# Designing a minibinder for molybdopterin synthase

The target was the molybdopterin synthase catalytic subunit from Hippea.

Target sequence: MFDLNNELKKIKEESNKGNLGMILVHNGVVRATSKNGKPIKQMIVSYDEKKLDELIERINALDYIEKSIIWINKGKLNIGDDIMYVIMAGNRRKDLLPLFEQTIETIKNEIVKEAEE

Starting binder sequence: MTPREAAREIAASGDDAKAFIDEDGWLAVVVFIDDDRSDDVIIAVDNDPYDEELGDELLELFERRRRR

A model of the two together, with the target as the first chain:
């Protein structure tokens, strides 16, 4: 089980406030209806583990990243369940925001597979 | 209020964004993003409590891409 508040607390405690300027979090949650408005009962989530590992390695190679965490809730999910969390922590938002948005796009388009029922 | 609690409130309320000062004195900005198959929430925790443009920047960054 992913505990967002605990992870945020750990990042702040492990980092000097002068070196840590911003923490960004993306949380995806299973919605009750599809984009077409039809009810869904559950979502099946899987992801490409090799692509995810490669993405994490690329992010960790950047000198402006203090910490990154990607958690994906693989399996059969109910309405309201967390699908994923992406956390990026670093100093400057001008460095972090573009990378953060690009990372979310990559995860959703190339790594995570979702099927609604 | 914690960032987790704020994320749950905005997902339930239908508001676009919420901002508050967290327990450590940081600005927390939470925005809701309508996605194809999920309800997405973006949370930014900023050590500058006066970063007034952060919420609008997050909405513009993520919602603009959804329209493409």
């Amino acid at each position: 089980m992913f505990d967002l508040n605990n992870e945020l607390k750990k990042i702040k405690e492990e980092s000097n406030k002068g070196n840590l300027g911003m923490i960004l979090v993306h949380n995806g949650v299973v919605r009750a209806t599809s984009k077409n408005g039809k009810p869904i009962k559950q979502m099946i989530v899987s992801y490409d583990e090799k692509k995810l590992d490669e993405l994490i390695e690329r992010i960790n190679a950047l000198d402006y990243i203090e910490k990154s965490i990607i958690w994906i809730n693989k399996g059969k999910l109910n309405i309201g369940d967390d699908i994923m969390y992406v956390i990026m922590a670093g100093n400057r938002r001008k460095d972090l925001l573009p990378l953060f948005e690009q990372t979310i796009e990559t995860i959703k388009n190339e790594i995570v597979k979702e099927a609604e029922e | 209020m914690t960032p987790r609690e704020a994320a749950r409130e905005i997902a339930a309320s239908g508001d676009d964004a919420k901002a508050f000062i967290d327990e450590d004195g940081w600005l927390a900005v939470v925005v809701f993003i309508d996605d194809d198959r999920s309800d997405d929430v973006i949370i930014a925790v900023d050590n500058d409590p006066y970063d007034e443009e952060l919420g609008d920047e997050l909405l513009e960054l993520f919602e603009r891409r959804r329209r493409r």

All structures and binding outcomes described here were computed, not measured.

## Variant 1

Mutating binder Glu53 to Gln and Arg65 to Glu gave a variant predicted to greatly underperform the starting design. Both positions lay in helix 2, at the interface's edge. Arg65 had grazed target Glu101, whereas Glu65 brought a like charge near it, suggesting repulsion. The starting design remained the current lead.

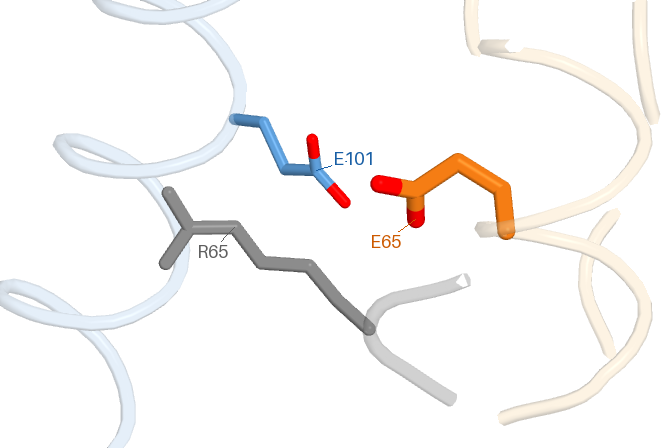
Arg65 to Glu near target Glu101, with the old binder overlaid on the new pose (old side chain gray, new orange, target blue). Here and below, any dashes link polar atoms that lie close in one sampled model; the discussion ignores those that don't recur across predictions.

## Variant 2

Asp36 to Glu, Asp39 to Glu and Arg65 to Leu left predicted binding about unchanged and were not kept. Positions 36 and 39 lost their salt bridges to target Lys35 and Arg31, respectively, while Leu65 only brushed target Glu101. New contacts from binder Arg37, including a salt bridge to target Glu116, may have compensated.

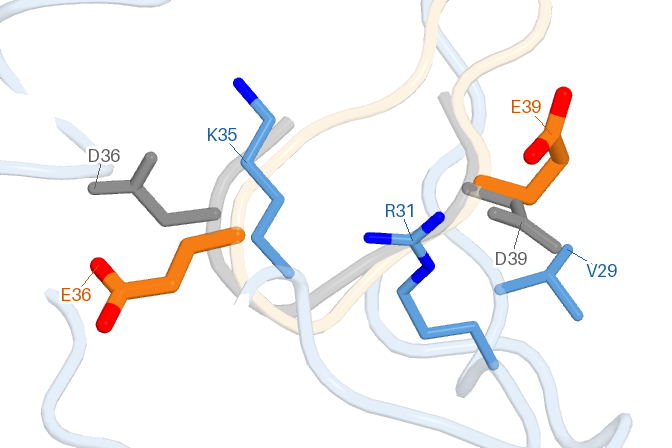
Asp39 to Glu and Asp36 to Glu, with target Val29, Arg31 and Lys35.

## Variant 3

Trp26 to Arg and Val45 to Phe were predicted to be highly detrimental to affinity. Trp26, in strand 2, had rested against target Lys12 and Gly21, and Val45, in strand 3, had paired its backbone with target Ile23. No reliable binding mode emerged, perhaps because arginine placed positive charge beside that lysine.

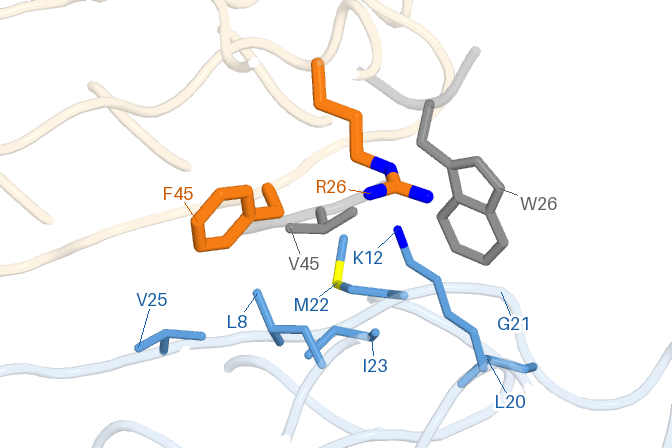
Val45 to Phe and Trp26 to Arg, with target residues including Lys12, Gly21 and Ile23.

## Variant 4

With Arg4 to Glu, Trp26 to Arg and Ser38 to Trp, the variant fell far behind the current lead in predicted binding. Arg4 had made no consistent contact, and Ser38 had only skirted target Val29, Arg31, Ile83 and Lys108. The complex could not be modelled confidently. Arg26 was again suspect, although bulky Trp38 might also have interfered.

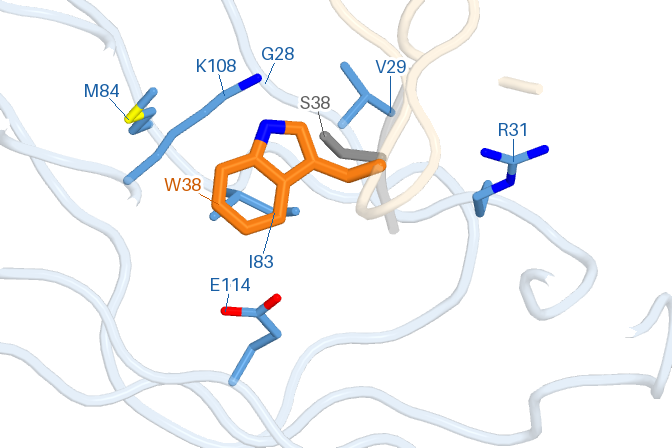
Ser38 to Trp, with target residues including Val29, Arg31, Ile83 and Lys108.

## Variant 5

Asp40 to Glu and Leu54 to Phe sharply decreased predicted binding. Asp40, in strand 3, had packed against target His26 and formed a salt bridge with target Lys108; Leu54 had contacted target Met22. No dependable pose remained. Both mutations added size while keeping similar chemistry, suggesting limited room at one or both sites.

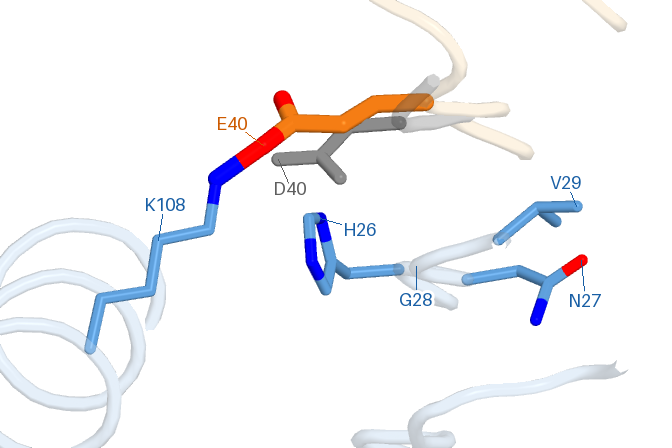
Asp40 to Glu, with target residues including His26 and Lys108.

## Variant 6

Little effect on affinity was expected from Trp26 to Asp, Asp34 to Glu and Arg37 to Asp, and the current lead stayed. Asp26 replaced aromatic packing with a salt bridge to target Lys12, so tryptophan appeared dispensable there. Glu34 lost the salt bridge to target Arg31. Asp37 gave up a hydrogen bond to the backbone of target Glu114 and sat near the like charges of that residue and Glu116.

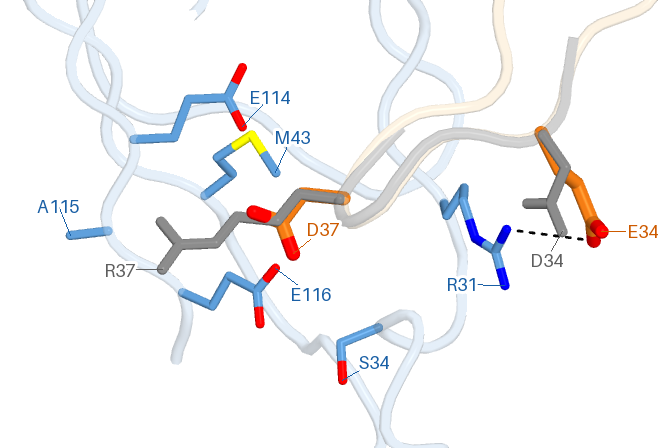
Arg37 to Asp and Asp34 to Glu, with target residues including Arg31, Glu114 and Glu116.

## Variant 7

The variant carrying Asp40 to Tyr and Arg65 to His was predicted to underperform the current lead. Tyr40 hydrogen-bonded to target Asn27 in place of the His26 and Lys108 contacts, while His65 made only glancing contact. The binder shifted and its Asp35 lost hold of target Arg31 and Lys108, hinting that Asp40 had helped position the strand.

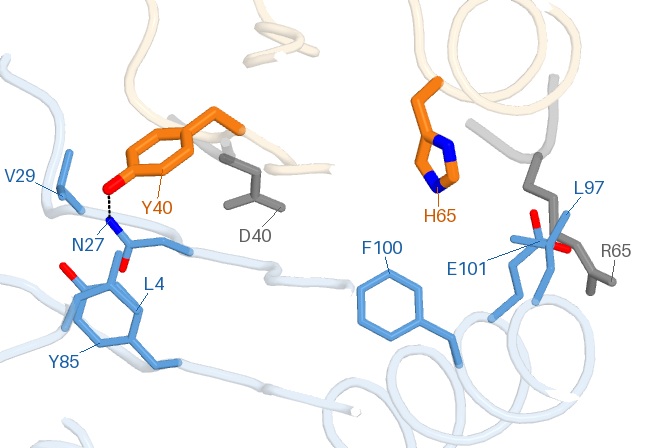
Asp40 to Tyr and Arg65 to His, with target residues including Asn27, Phe100 and Glu101.

## Variant 8

Predicted binding dropped steeply with Arg37 to Tyr and Ile43 to Phe, and no convincing complex formed. Ile43 had met target Val25 through both backbone and side chain. Since position 37 had already tolerated aspartate, a poor fit of the phenylalanine ring was a plausible, unconfirmed cause.

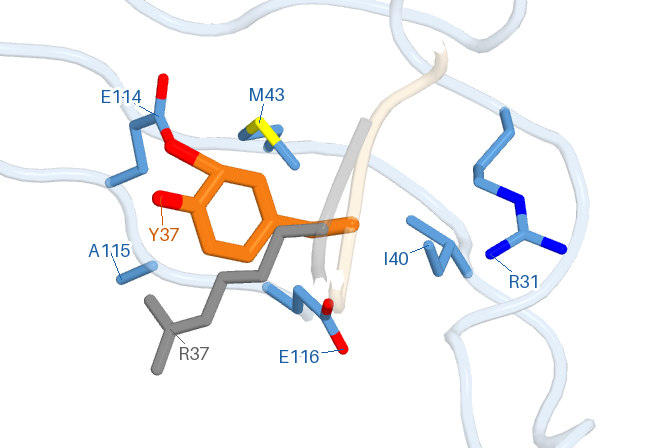
Arg37 to Tyr, with target residues including Met43, Glu114 and Glu116.

## Variant 9

Val41 to Ile and Asp51 to Glu had essentially no predicted effect on affinity and were not adopted. Ile41 preserved the backbone hydrogen bond to target Asn27. Glu51, in a loop, retained the salt bridge to target Arg93 and added some packing against it.

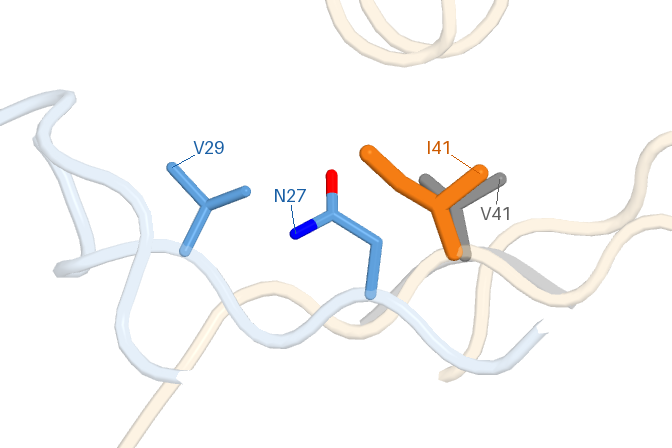
Val41 to Ile, with target Asn27 and Val29.

## Variant 10

Asp35 to Leu and Arg65 to Leu produced a variant predicted to outperform the current lead, which it replaced. Leu35 kept the loop's backbone hydrogen bond to target Arg31 but surrendered the salt bridge to target Lys108. Leu65 now packed against target Glu101, and binder Glu53 and Glu57 engaged target Arg93. Closer seating of helix 2 may have helped, though Leu65 had brought no net gain in variant 2.

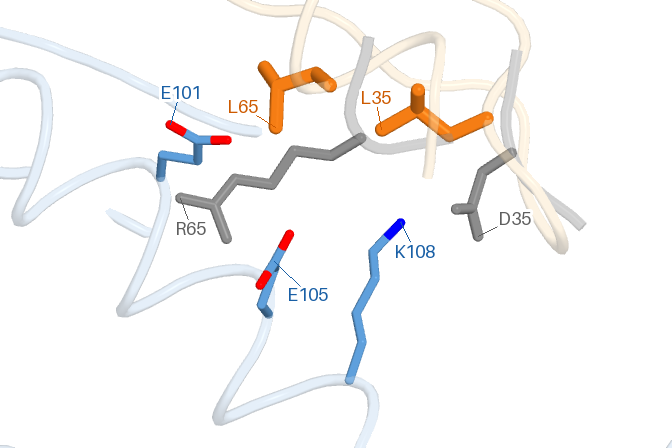
Asp35 to Leu and Arg65 to Leu, with target Glu101, Glu105 and Lys108.

## Variant 11

Ile43 to Gly and Arg64 to Ser caused a large decrease in predicted binding, leaving no trustworthy pose. Glycine removed the side chain that had covered target Val25 and probably loosened the strand. Serine could not reproduce the salt bridge from Arg64 to target Glu101.

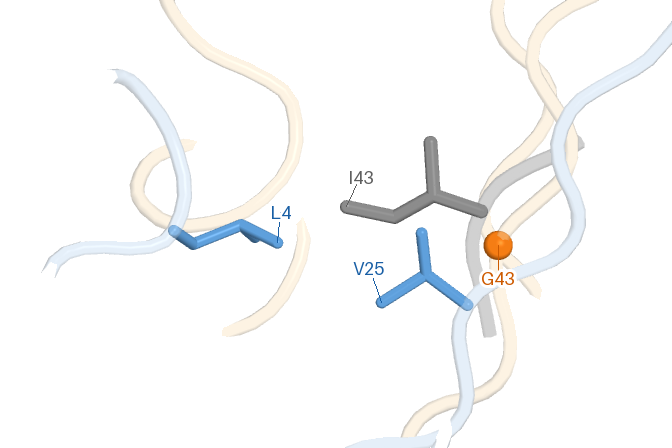
Ile43 to Gly, with target Leu4 and Val25.

## Variant 12

Leu35 to Phe, Leu54 to Glu and Leu61 to Ala were strongly detrimental to predicted affinity. Phe35 lost the backbone bond to target Arg31, Glu54 left target Met22, and Ala61 no longer packed against target Phe100 and Glu101. Salt bridges to target Arg93 also disappeared. Removing two leucines probably undermined the seating of helix 2.

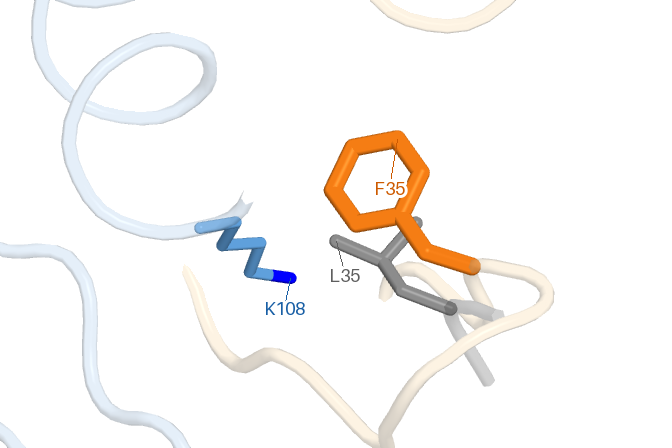
Leu35 to Phe, with target Lys108.

## Variant 13

Val45 to Tyr, Glu53 to Asp and Leu61 to Arg together surpassed the current lead in predicted binding and were carried forward. Tyr45 kept the backbone pairing and added packing against target Leu8, Ile23 and Val25, a hydrophobic patch suited to a ring. Asp53 added a backbone hydrogen bond to its salt bridge with target Arg93. Arg61 lay along target Leu97 and Pro98 and formed a salt bridge with target Glu101. Their separate contributions were unresolved.

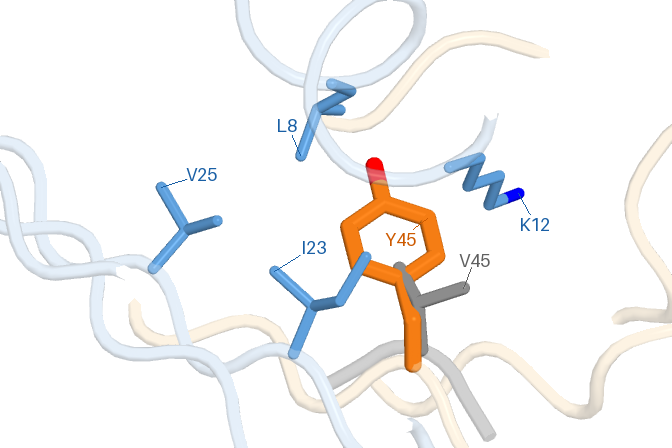
Val45 to Tyr, with target Leu8, Lys12, Ile23 and Val25.

## Variant 14

Predicted binding fell greatly with Asp24 to Thr, Ala44 to Phe and Arg64 to Phe. Thr24 reduced a salt bridge with target Lys12 to a hydrogen bond, and Phe64 lost the salt bridge to target Glu101. Where alanine had made little contact, Phe44 reached target Met22, Leu24, Arg93 and Leu97. It may have crowded binder Asp46 and Leu54, which both lost their packing against that methionine.

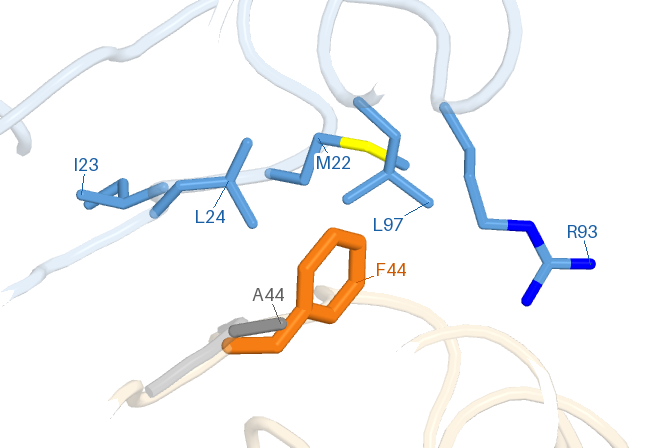
Ala44 to Phe, with target Met22, Ile23, Leu24, Arg93 and Leu97.

## Variant 15

Arg4 to Glu, Ile21 to Val and Trp26 to Arg were expected to harm affinity severely. Arg4 and Ile21 had made little or no contact, but Trp26 now spanned target Lys12 and Leu20 through Ile23. As in both earlier Arg26 variants, the pose became uncertain, consistent with repulsion from that lysine.

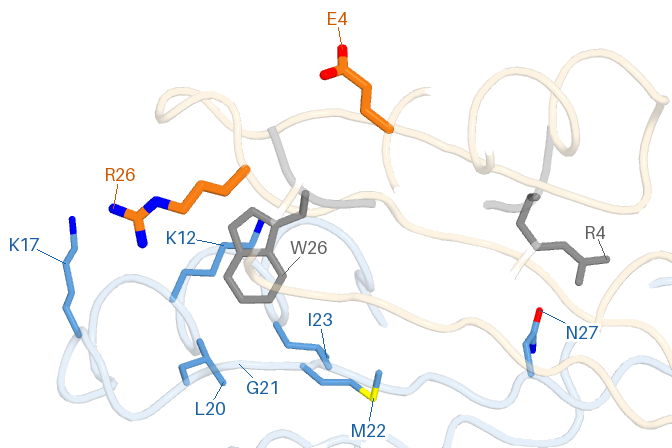
Trp26 to Arg and Arg4 to Glu, with target residues including Lys12, Gly21 and Asn27.

## Variant 16

With Val31 to Ile and Asp39 to Tyr, the variant was predicted to outperform the current lead and took its place. Tyr39 kept its backbone bond to target Val29 and traded the salt bridge with target Arg31 for packing against that valine. Binder Leu35 regained its backbone bond to the same arginine. Ile31 made no persistent target contact, so any contribution was presumably indirect.

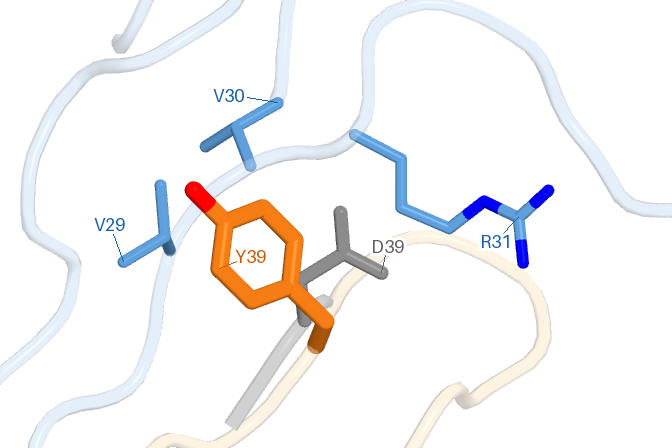
Asp39 to Tyr, with target Val29, Val30 and Arg31.

## What the predictions favored

Variant 16 was the best design, with a confidently modelled interface and far better predicted binding than the start. It carried Ile31, Leu35, Tyr39, Tyr45, Asp53, Arg61 and Leu65.

Final binder sequence: MTPREAAREIAASGDDAKAFIDEDGWLAVVIFIDLDRSYDVIIAYDNDPYDEDLGDELLERFERLRRR

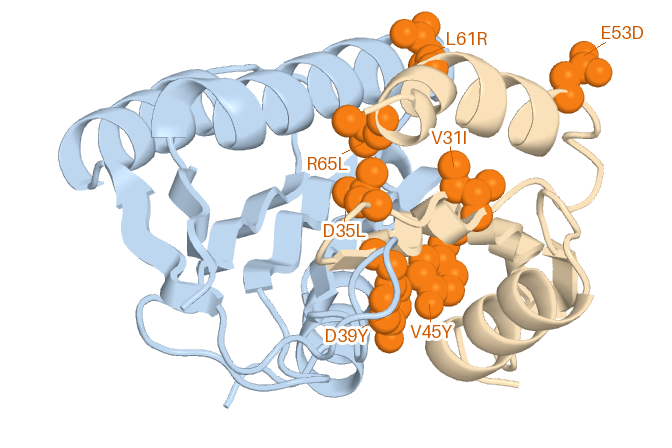
The final complex, with the target pale blue, the binder pale orange and side chains changed from the start as orange spheres.

The predictions favored strand pairing as the foundation, with binder positions 39, 41, 43, 45 and 47 hydrogen-bonded to the target backbone from Val29 to Gly21. Along this strand, the preferred combination was tyrosine at 39 and 45 over hydrophobic surface, isoleucine at 43, and aspartate at 40 against target His26 and Lys108.

Around it, they favored complementary charge: binder acids at 22 and 24 for target Lys12, at 34 for target Arg31, and at 51 and 57 for target Arg93, with arginines at 61 and 64 for target Glu101. Binder Trp26 and Leu54 supplied packing around target Met22.

Although mutations were never tested singly, the predictions argued against arginine at binder position 26, glutamate at 65, larger residues at 40 or 44, and replacing Ile43 or Leu54.